Client: The target is a DUF3883 domain-containing protein from the Terrabacteria group, possibly one domain of it: MGQSNVWYADSTSMIDFKKEVLILIKIYEKKKISRSRTSTFRQPDVELRKKIENIAIKEVIKEYSGRGFSVKSVERENLGWDLEAVHKKRKLKIEVKGLSGHNLSVELTPNEFSKMNNNKDTYRLCVVTNCLESPTLYVFLYSFEKNEWVSEDGHILSINQIISARCYT
The starting binder, a nanobody numbered straight along its chain, is: QVQLVESGGGLVQPGGSLRLSCAASGSLYTIKKTGWYRQAPGEQRESVASMRYGSDIDYADSVKGRFTISRDNAKNTVALQMNSLKPEDTAVYYCHALVLTHFGELDYWGQGTQVTVSS

Co-folded model of the target and the binder:
């Protein structure tokens, strides 16, 4: 049954609480949203997230470099992935997600998700859990046989796509 | 690790038909491209037919219209139906799979099966 479902008509069936990765795609008009809650970044939260991200990127670079890849950061180019790993004329497009906990649950921007779907053969989603303690790397690739994103040890992504409409009059 | 096992080769008269089959087994890797290559004595190995992600099928010009590649995803097999065989089709035929891995791609080859077209 493990088909990914991109429709929201039955959103309650999109969540699997086993070791699955939830991908959430959002498009917001934050300037027009008048909800009562305003999120405020606290400096410790921002610093902690950056530390986690840096640890995750280092783990992924170490893994691919140790396998003979030449790894280049392209984060600032807004391509929809963070790293490019090259070996023998083969280029992988790598998105990196770092987590402080052990639960495999991540979010992708719409651009990242679009690039993930448009580059299924070369895109790898790398999730690094427990970044502040004992980082554990999970690499997801697309299985054409299963039509699923799978990790080497058998985790399957559950993909939930939320497409927000612009709030307007 | 992926293992490829071919079957269906043999001796056939010109104008005859053969069906090659290749069964893939092994690890939970994904097959990006699969197909058939052939090598005649004194020649380089050449692609005969291939199937890529999204059902893109590619044939060598010399076999178009005579050969048909198909895949059974449930059985993890790929087949090559060879019709209107000619002596020029005589070769060892190899099953091939290009398998995506989490850290790149790997090519896997079968041991080959002999196809001989002769009166």
């Amino acid at each position: 049954m493990g088909q990914s479902n991109v429709w929201y008509a039955d959103s309650t069936s999109m969540i699997d609480f086993k070791k699955e990765v939830l991908i959430l795609i959002k498009i917001y008009e934050k300037k027009k949203i008048s909800r009562s809650r305003t999120s405020t970044f606290r400096q410790p939260d921002v610093e902690l997230r950056k530390k986690i991200e840096n640890i995750a990127i280092k783990e992924v670079i170490k893994e691919y470099s140790g396998r003979g890849f030449s790894v280049k950061s392209v984060e600032r180019e807004n391509l929809g992935w963070d790293l490019e790993a090259v070996h023998k004329k083969r280029k992988l497009k790598i998105e990196v997600k770092g987590l402080s906990g052990h639960n495999l649950s991540v979010e992708l921007t719409p651009n990242e998700f679009s690039k993930m779907n448009n580059n299924k053969d070369t895109y790898r989603l790398c999730v690094v859990t427990n970044c502040l303690e004992s980082p554990t790397l999970y690499v997801f690739l697309y299985s054409f046989e299963k039509n699923e994103w799978v990790s080497e040890d058998g985790h399957i992504l559950s993909i939930n796509q939320i497409i927000s409409a612009r709030c307007y009059t | 690790q992926v293992q490829l096992v071919e079957s269906g080769g043999g001796l056939v008269q010109p104008g005859g038909s053969l069906r090659l089959s290749c069964a893939a087994s092994g690890s939970l890797y994904t097959i990006k491209k699969t197909g058939w290559y052939r090598q005649a004595p004194g020649e380089q190995r050449e692609s005969v037919a291939s199937m890529r992600y999204g059902s893109d099928i590619d044939y060598a010009d010399s076999v178009k219209g005579r050969f048909t590649i198909s895949r059974d995803n449930a059985k993890n097999t790929v087949a090559l139906q060879m019709n209107s065989l000619k002596p020029e089709d005589t070769a060892v035929y190899y099953c091939h799979a290009l398998v995506l891995t989490h850290f790149g791609e790997l090519d896997y080859w079968g041991q080959g099966t002999q196809v001989t077209v002769s009166s």
How does it sit?

Consultant: Every structure and every verdict here comes from computation; nothing has been measured, so real binding is unknown. In the model, the binder's CDR1 and CDR2 meet the target loop around Phe144 and Glu145: Thr30 hydrogen-bonds there, Tyr53 packs against Phe144, and Lys32 forms a salt bridge with Asp121. CDR3 runs along target strands. His102 bonds to several backbones, Phe103 lies over Glu63, Tyr64, Arg67 and Val139, and Glu105 pairs with Arg90.

Client: What would you expect from lysine in place of Thr101, threonine in place of Gly104 and aspartate in place of Glu105?

Consultant: Much weaker predicted binding, so the start remains the running best. Thr101 gives a backbone hydrogen bond to the target's Arg124, and Glu105 a salt bridge to Arg90. The variant has no reliable modelled position, so its contacts can't be read. Aspartate keeps the charge but is shorter, which may weaken the reach to Arg90.

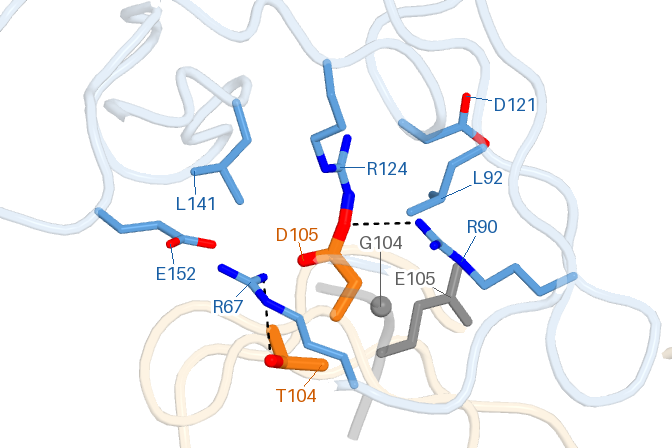
Aspartate in place of Glu105 and threonine in place of Gly104, near the target's Arg90 and Arg124 (old side chains gray, new ones orange, target residues blue). These views use one predicted model apiece and draw its polar contacts as dashes; the discussion ignores those that don't recur across predictions.

Client: Does the binder attach better than before with aspartate in place of Leu98 and glutamine in place of Phe103?

Consultant: No, it is predicted to attach less well, and the edits are dropped. Leu98 only grazes Arg90, but Phe103 covers Glu63, Tyr64, Arg67 and Val139. The variant's own contacts are uncertain. Polar glutamine probably replaces the aromatic ring poorly.

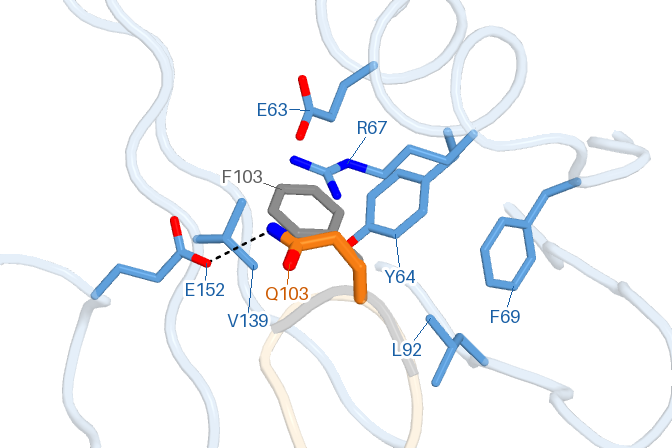
Glutamine in place of Phe103, near the target's Glu63, Tyr64, Arg67 and Val139.

Client: Would asparagine in place of Tyr29 and Tyr53, glycine in place of Leu98 and isoleucine in place of Thr101 be a gain or a loss?

Consultant: A large loss, by prediction; the running best is unchanged. Tyr53 in CDR2 packs on Phe144, while Tyr29 in CDR1 lies only lightly by Glu145 and Glu152. No trustworthy pose shows what replaces them. Losing the ring at 53 may contribute, but the four edits can't be separated.

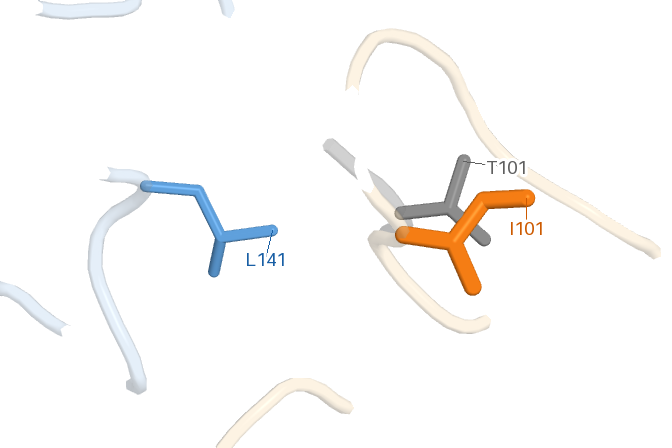
Isoleucine in place of Thr101, laid onto the earlier design's pose, near the target's Leu141.

Client: Would alanine in place of His102 and serine in place of Glu105 destabilise the complex?

Consultant: No, the complex is predicted to be more stable, and both edits carry forward. Ala102 gives up the histidine side chain's bonds and much of its packing, yet its backbone still bonds to Tyr64 and Arg124, and now to Glu152. Ser105 loses the salt bridge with Arg90. Tyr29 gains a backbone bond to Ser143 and packing on Lys146, while Thr30 and Ile31 lose hydrogen bonds. This balance doesn't explain the gain.

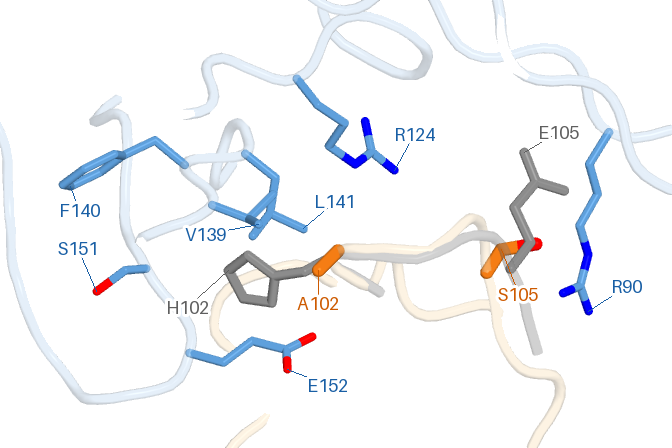
Alanine in place of His102 and serine in place of Glu105, near the target's Arg90, Val139 and Glu152.

Client: Next step: phenylalanine in place of Tyr29, isoleucine in place of Leu100, glycine in place of Ala102 and proline in place of Gly104. What happens to binding?

Consultant: It is predicted to fall sharply, so the running best holds. Leu100 packs on Asp121 and Phe144, and the backbones of Ala102 and Gly104 both bond to Arg124. The model gives no dependable view of the new contacts. Rigid proline at 104 may disturb that backbone, though any of the four could be responsible.

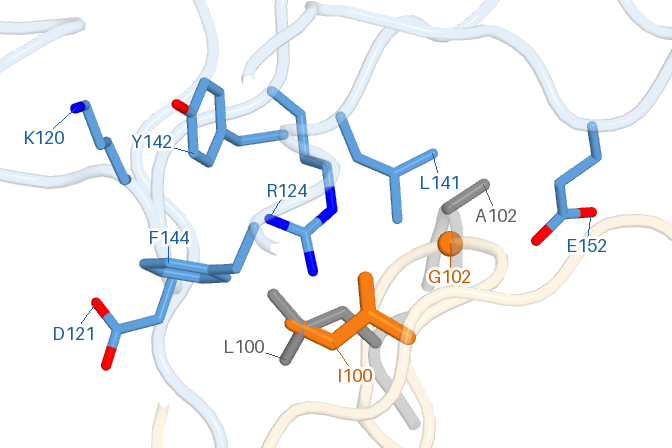
Glycine in place of Ala102 and isoleucine in place of Leu100, laid onto the earlier design's pose, near the target's Asp121, Arg124 and Phe144.

Client: What would you expect from asparagine in place of Lys32, lysine in place of Val99, isoleucine in place of Thr101 and glutamate in place of Leu106?

Consultant: Stronger predicted binding, and all four carry forward. Asn32 packs on Phe144 where Lys32 packed on Asp121. Ile101 keeps the backbone bond to Arg124, and positions 99 and 106 have no steady target contact. Elsewhere, Arg71 loses its salt bridge with Glu145, while the binder's Asp107 gains one with Arg90. That opposite-charge pairing may help, but no single edit can be credited.

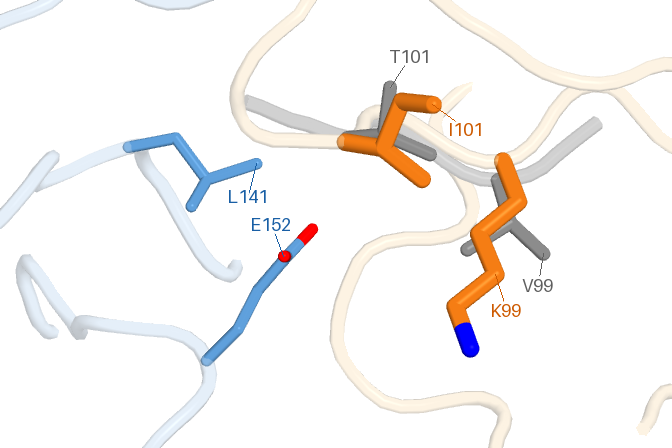
Isoleucine in place of Thr101 and lysine in place of Val99, near the target's Leu141 and Glu152.

Client: Does the binder attach better with serine in place of Tyr29, isoleucine in place of Lys33 and threonine in place of Ile57?

Consultant: No, far less well by prediction; the edits are rejected. Tyr29 now packs on Phe17, Lys146 and Val150, with backbone bonds to Ser143 and Glu145. Lys33 and Ile57 have no steady target contact. The variant can't be placed with confidence, so the contacts don't show which edit does the damage.

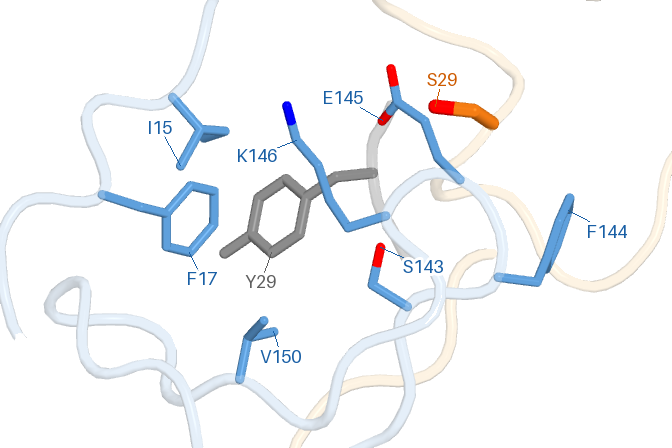
Serine in place of Tyr29, laid onto the earlier design's pose, near the target's Phe17, Glu145, Lys146 and Val150.

Client: Would tyrosine in place of Leu28, lysine in place of Ile31, aspartate in place of Tyr53 and valine in place of Leu98 be a gain or a loss?

Consultant: A large predicted loss, leaving the running best as it is. Tyr53 packs on Phe144; Leu28, Ile31 and Leu98 make only marginal contact. What the new side chains touch is unclear. Charged aspartate probably suits the aromatic Phe144 poorly, but it did not act alone.

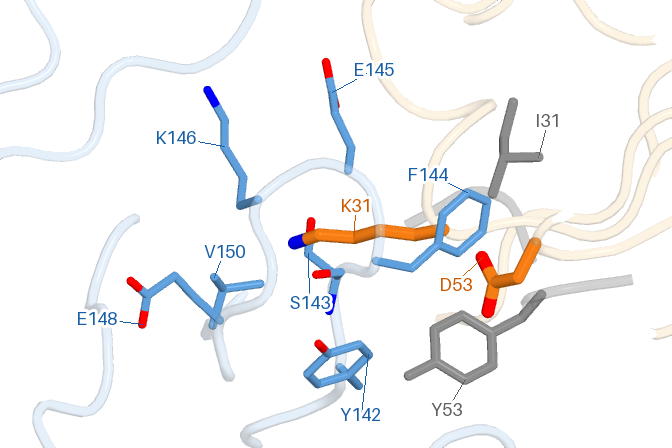
Aspartate in place of Tyr53 and lysine in place of Ile31, laid onto the earlier design's pose, near the target's Phe144 and Glu145.

Client: Would serine in place of Tyr29 with proline in place of Leu100 destabilise the complex?

Consultant: Yes, severely, by prediction, and neither edit is kept. The binder shifts in the model. Ser29 retains only a backbone-to-backbone bond with Glu145, and Pro100 just skims Asp121, Arg124 and Leu141. Thr30 also loses its packing on Leu141 and Ser143. Proline's rigidity may upset the CDR3 loop, though serine came with it.

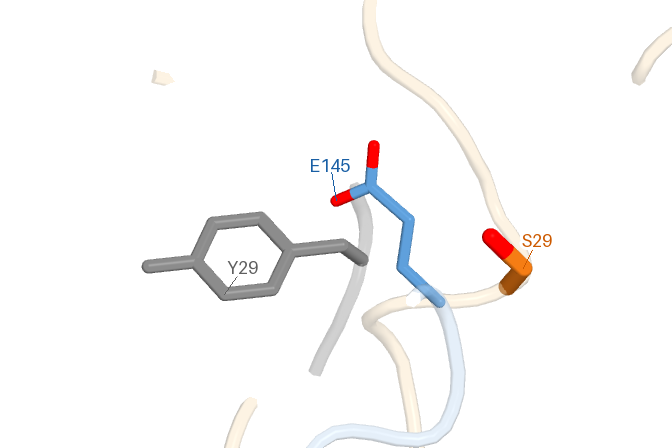
Serine in place of Tyr29, with the old binder laid onto the new pose, near the target's Glu145.

Client: I'm considering glycine in place of Ser55 and, again, proline in place of Leu100. What happens to binding?

Consultant: It is predicted to drop heavily, so the running best stands. Ser55 in CDR2 has no steady target contact, whereas Leu100 packs on Asp121. The new arrangement is too uncertain to interpret. Proline's stiffness is again a plausible cause, but glycine's effect on CDR2 isn't isolated.

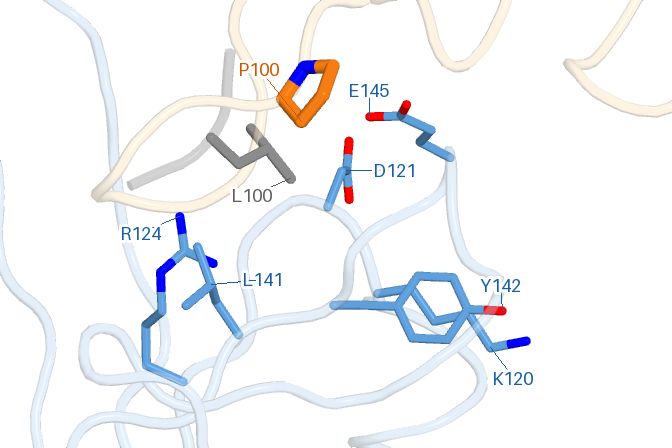
Proline in place of Leu100, near the target's Asp121, Arg124 and Leu141.

Client: What would you expect from threonine in place of Leu28, serine in place of Tyr29 and methionine in place of Thr34?

Consultant: Roughly unchanged predicted binding, so the running best is retained without these edits. Ser29 loses the packing on Phe17 and Val150 but keeps its backbone bond to Ser143 and touches Glu145 and Lys146. Thr28 still only brushes Glu145, and position 34 has no steady contact either way. The surviving backbone bond may offset some of the lost tyrosine packing.

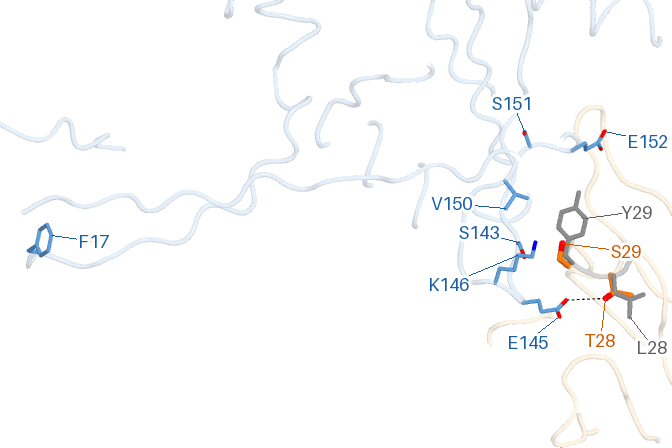
Serine in place of Tyr29 and threonine in place of Leu28, near the target's Phe17, Ser143, Glu145 and Lys146.

Client: Does the binder attach better with phenylalanine in place of Leu28 and Tyr53, and valine in place of Leu100?

Consultant: No, much less well by prediction, and the edits are discarded. Tyr53 packs on Phe144 and Leu100 on Asp121; Leu28 is peripheral. The variant's contacts can't be trusted. Phe53 keeps a ring, so aromaticity at 53 isn't enough to rescue this combination, and the contacts don't say why.

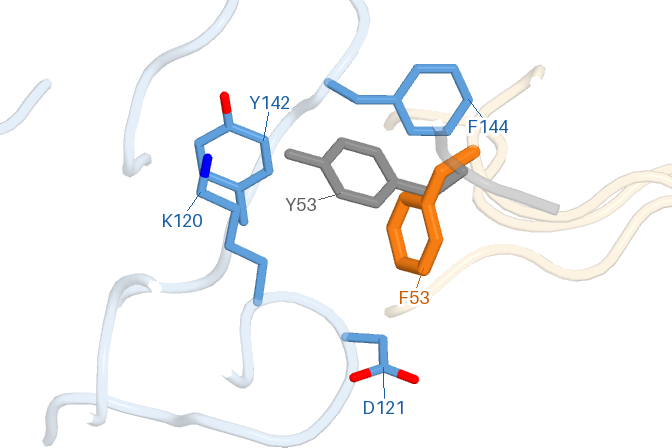
Phenylalanine in place of Tyr53, laid onto the earlier design's pose, near the target's Asp121 and Phe144.

Client: Would serine in place of Thr30, leucine in place of Ile31, threonine in place of Ile101 and serine in place of Gly104 be a gain or a loss?

Consultant: A large predicted loss; the running best stays put. Ser30 loses the packing Thr30 had on Leu141 and Ser143, perhaps because it is smaller. Ser104 loses the backbone bond to Arg124, while Thr101 keeps its own. Tyr29 also loses its backbone bonds to Ser143 and Glu145. New packing by Ala102 on Glu152 and Phe103 on Val139 doesn't compensate.

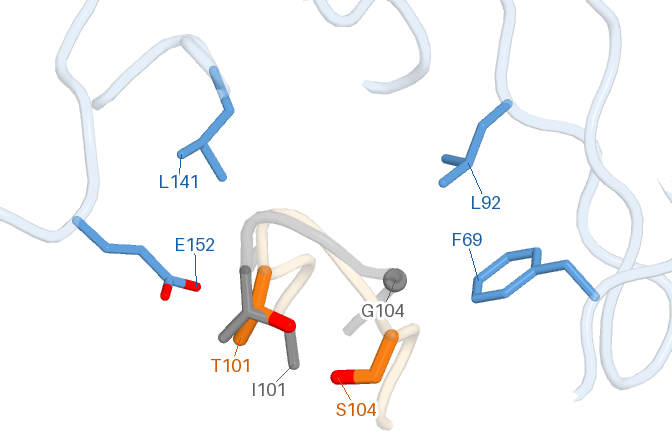
Threonine in place of Ile101 and serine in place of Gly104, near the target's Phe69, Leu92 and Leu141.

Client: Would serine in place of Tyr29, methionine in place of Thr34 and threonine in place of Arg52 destabilise the complex?

Consultant: No, it is predicted to be more stable, and all three edits carry forward. Ser29 gives up the packing on Phe17, Lys146 and Val150 but holds the loop through backbone bonds to Ser143, Phe144 and Glu145. Thr52 loses a faint touch on Asp121, and Met34 has no steady contact. Tyr53 now also packs on Glu145, and Phe103 on Val139. Small serine may let the backbone sit close to the loop, but the edits' shares are unresolved.

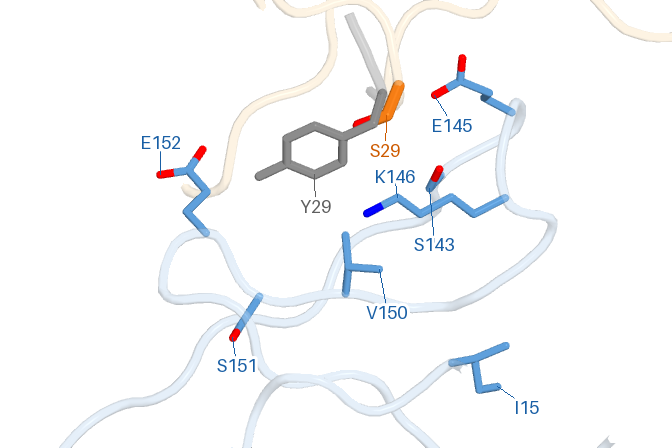
Serine in place of Tyr29, near the target's Ser143, Glu145 and Lys146.

Client: What happens to binding with valine in place of Leu98, phenylalanine in place of Leu100 and valine in place of Ile101?

Consultant: It is predicted to decrease greatly, so the running best remains. Phe100 still packs on Asp121 but loses Phe144, and Tyr53 loses Glu145. Val101 keeps the backbone bond to Arg124, and Val98 still grazes Arg90. These modest contact changes don't fully account for so large a drop.

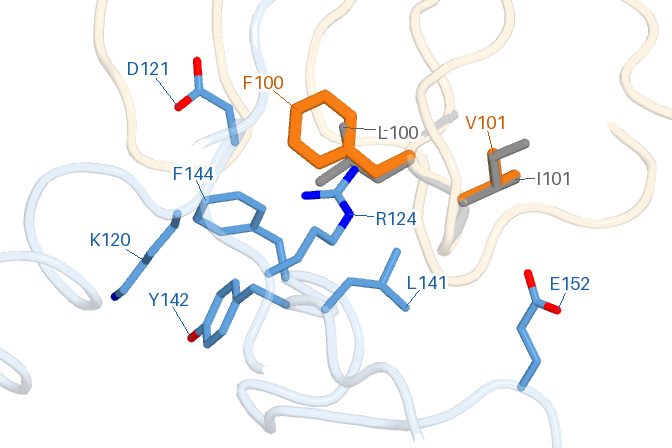
Phenylalanine in place of Leu100 and valine in place of Ile101, near the target's Asp121, Arg124 and Phe144.

Client: What would you expect from isoleucine in place of Leu98 and arginine in place of Phe103?

Consultant: Much weaker predicted binding, and both edits are set aside. Phe103 packs on Glu63, Tyr64, Arg67, Leu137 and Val139. Arg103 gains a salt bridge with Glu63 but sits near the like-charged Arg67 and loses the packing on Tyr64, Leu137 and Val139. The binder also moves. One favorable charge pair probably can't repay the lost hydrophobic contact.

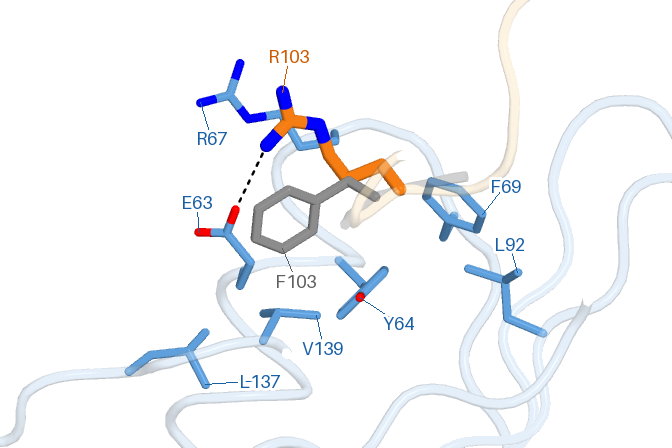
Arginine in place of Phe103, near the target's Glu63, Arg67, Leu137 and Val139.

Client: Does the binder attach better with phenylalanine in place of Leu98 and tyrosine in place of Phe103?

Consultant: No, far less well by prediction; the running best is untouched. Tyrosine keeps the ring at 103 but adds a polar hydroxyl, which may fit badly beside Leu137 and Val139. The model doesn't settle on a pose, and the bulkier residue at 98 could also be to blame.

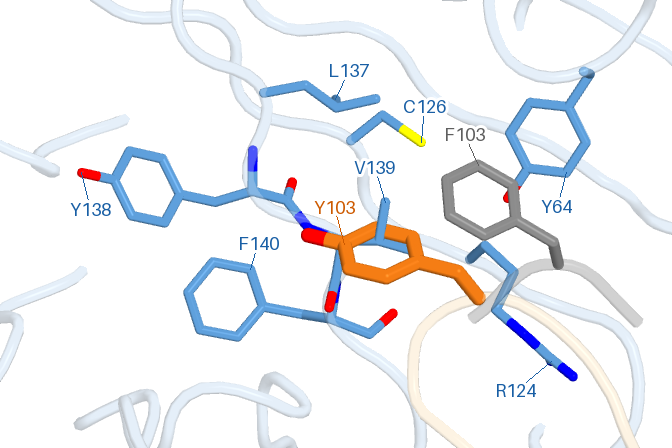
Tyrosine in place of Phe103, laid onto the earlier design's pose, near the target's Tyr64, Leu137 and Val139.

Client: Would alanine in place of Thr30, tryptophan in place of Tyr53, lysine in place of Leu100 and tyrosine in place of Gly104 be a gain or a loss?

Consultant: A large predicted loss, so none is adopted. Thr30 packs on Leu141 and Ser143, Tyr53 on Phe144 and Glu145, and Leu100 on Asp121 and Phe144, while Gly104's backbone bonds to Arg124. The replacement contacts remain unknown. Lys100 could attract Asp121, but any such benefit doesn't rescue the set.

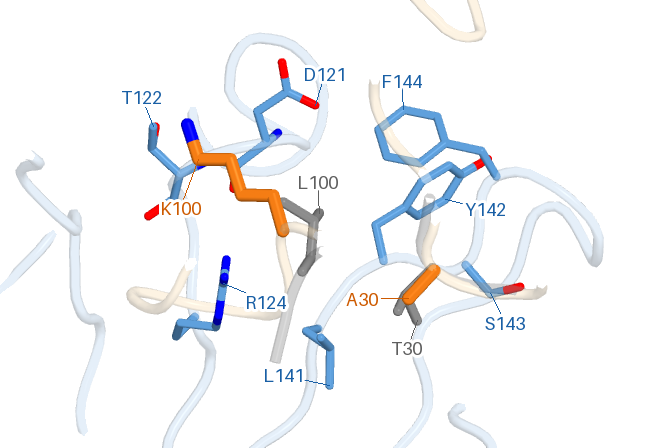
Lysine in place of Leu100 and alanine in place of Thr30, laid onto the earlier design's pose, near the target's Asp121, Leu141, Ser143 and Phe144.

Client: Which design is the overall best?

Consultant: The one that brought in Ser29, Met34 and Thr52, on top of Asn32, Lys99, Ile101, Ala102, Ser105 and Glu106. Its predicted binding is far stronger than the start's, with a confidently modelled interface: QVQLVESGGGLVQPGGSLRLSCAASGSLSTINKMGWYRQAPGEQRESVASMTYGSDIDYADSVKGRFTISRDNAKNTVALQMNSLKPEDTAVYYCHALKLIAFGSEDYWGQGTQVTVSS

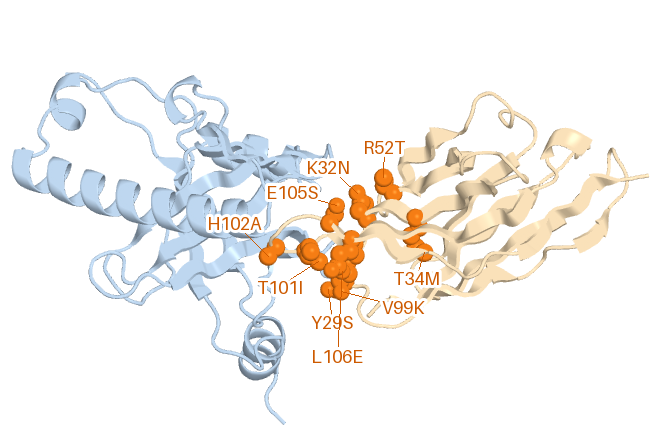
The whole final complex, with the target in pale blue, the binder in pale orange and the side chains that differ from the start as orange spheres.

Client: What does this target want from a binder?

Consultant: The predictions favor a hydrophobic CDR3 anchored by backbone bonds. Phe103 is the clearest anchor, over Tyr64, Arg67, Leu137 and Val139: glutamine, arginine and tyrosine there all lose, though always alongside a change at 98. Leu100, by Asp121 and Phe144, is also best kept; isoleucine, valine, phenylalanine, proline and lysine all appear in losing sets. Gly104 is best left alone too, since every replacement tried loses in company.

At 102, small alanine is favored over histidine, though serine at 105 arrived with it. At 101, threonine, isoleucine and valine all keep the backbone bond to Arg124, so the best side chain there is unsettled. The target's Arg90 suits an acidic partner, first Glu105 and later Asp107, with Ser105 adding a hydrogen bond in the final design.

Around Phe144 and Glu145, the predictions favor keeping Thr30 and Tyr53. Serine and alanine at 30, and asparagine, aspartate, phenylalanine and tryptophan at 53, occur only in losing combinations. Serine at 29 can work through its backbone, but it appears in losing, neutral and winning sets, so its neighbors matter.

What to avoid, on these predictions, is polar or charged replacement of Phe103, proline at 100, and bundling changes at several contact positions at once. Since most edits were tested together, these remain leads for single-edit tests, not settled rules.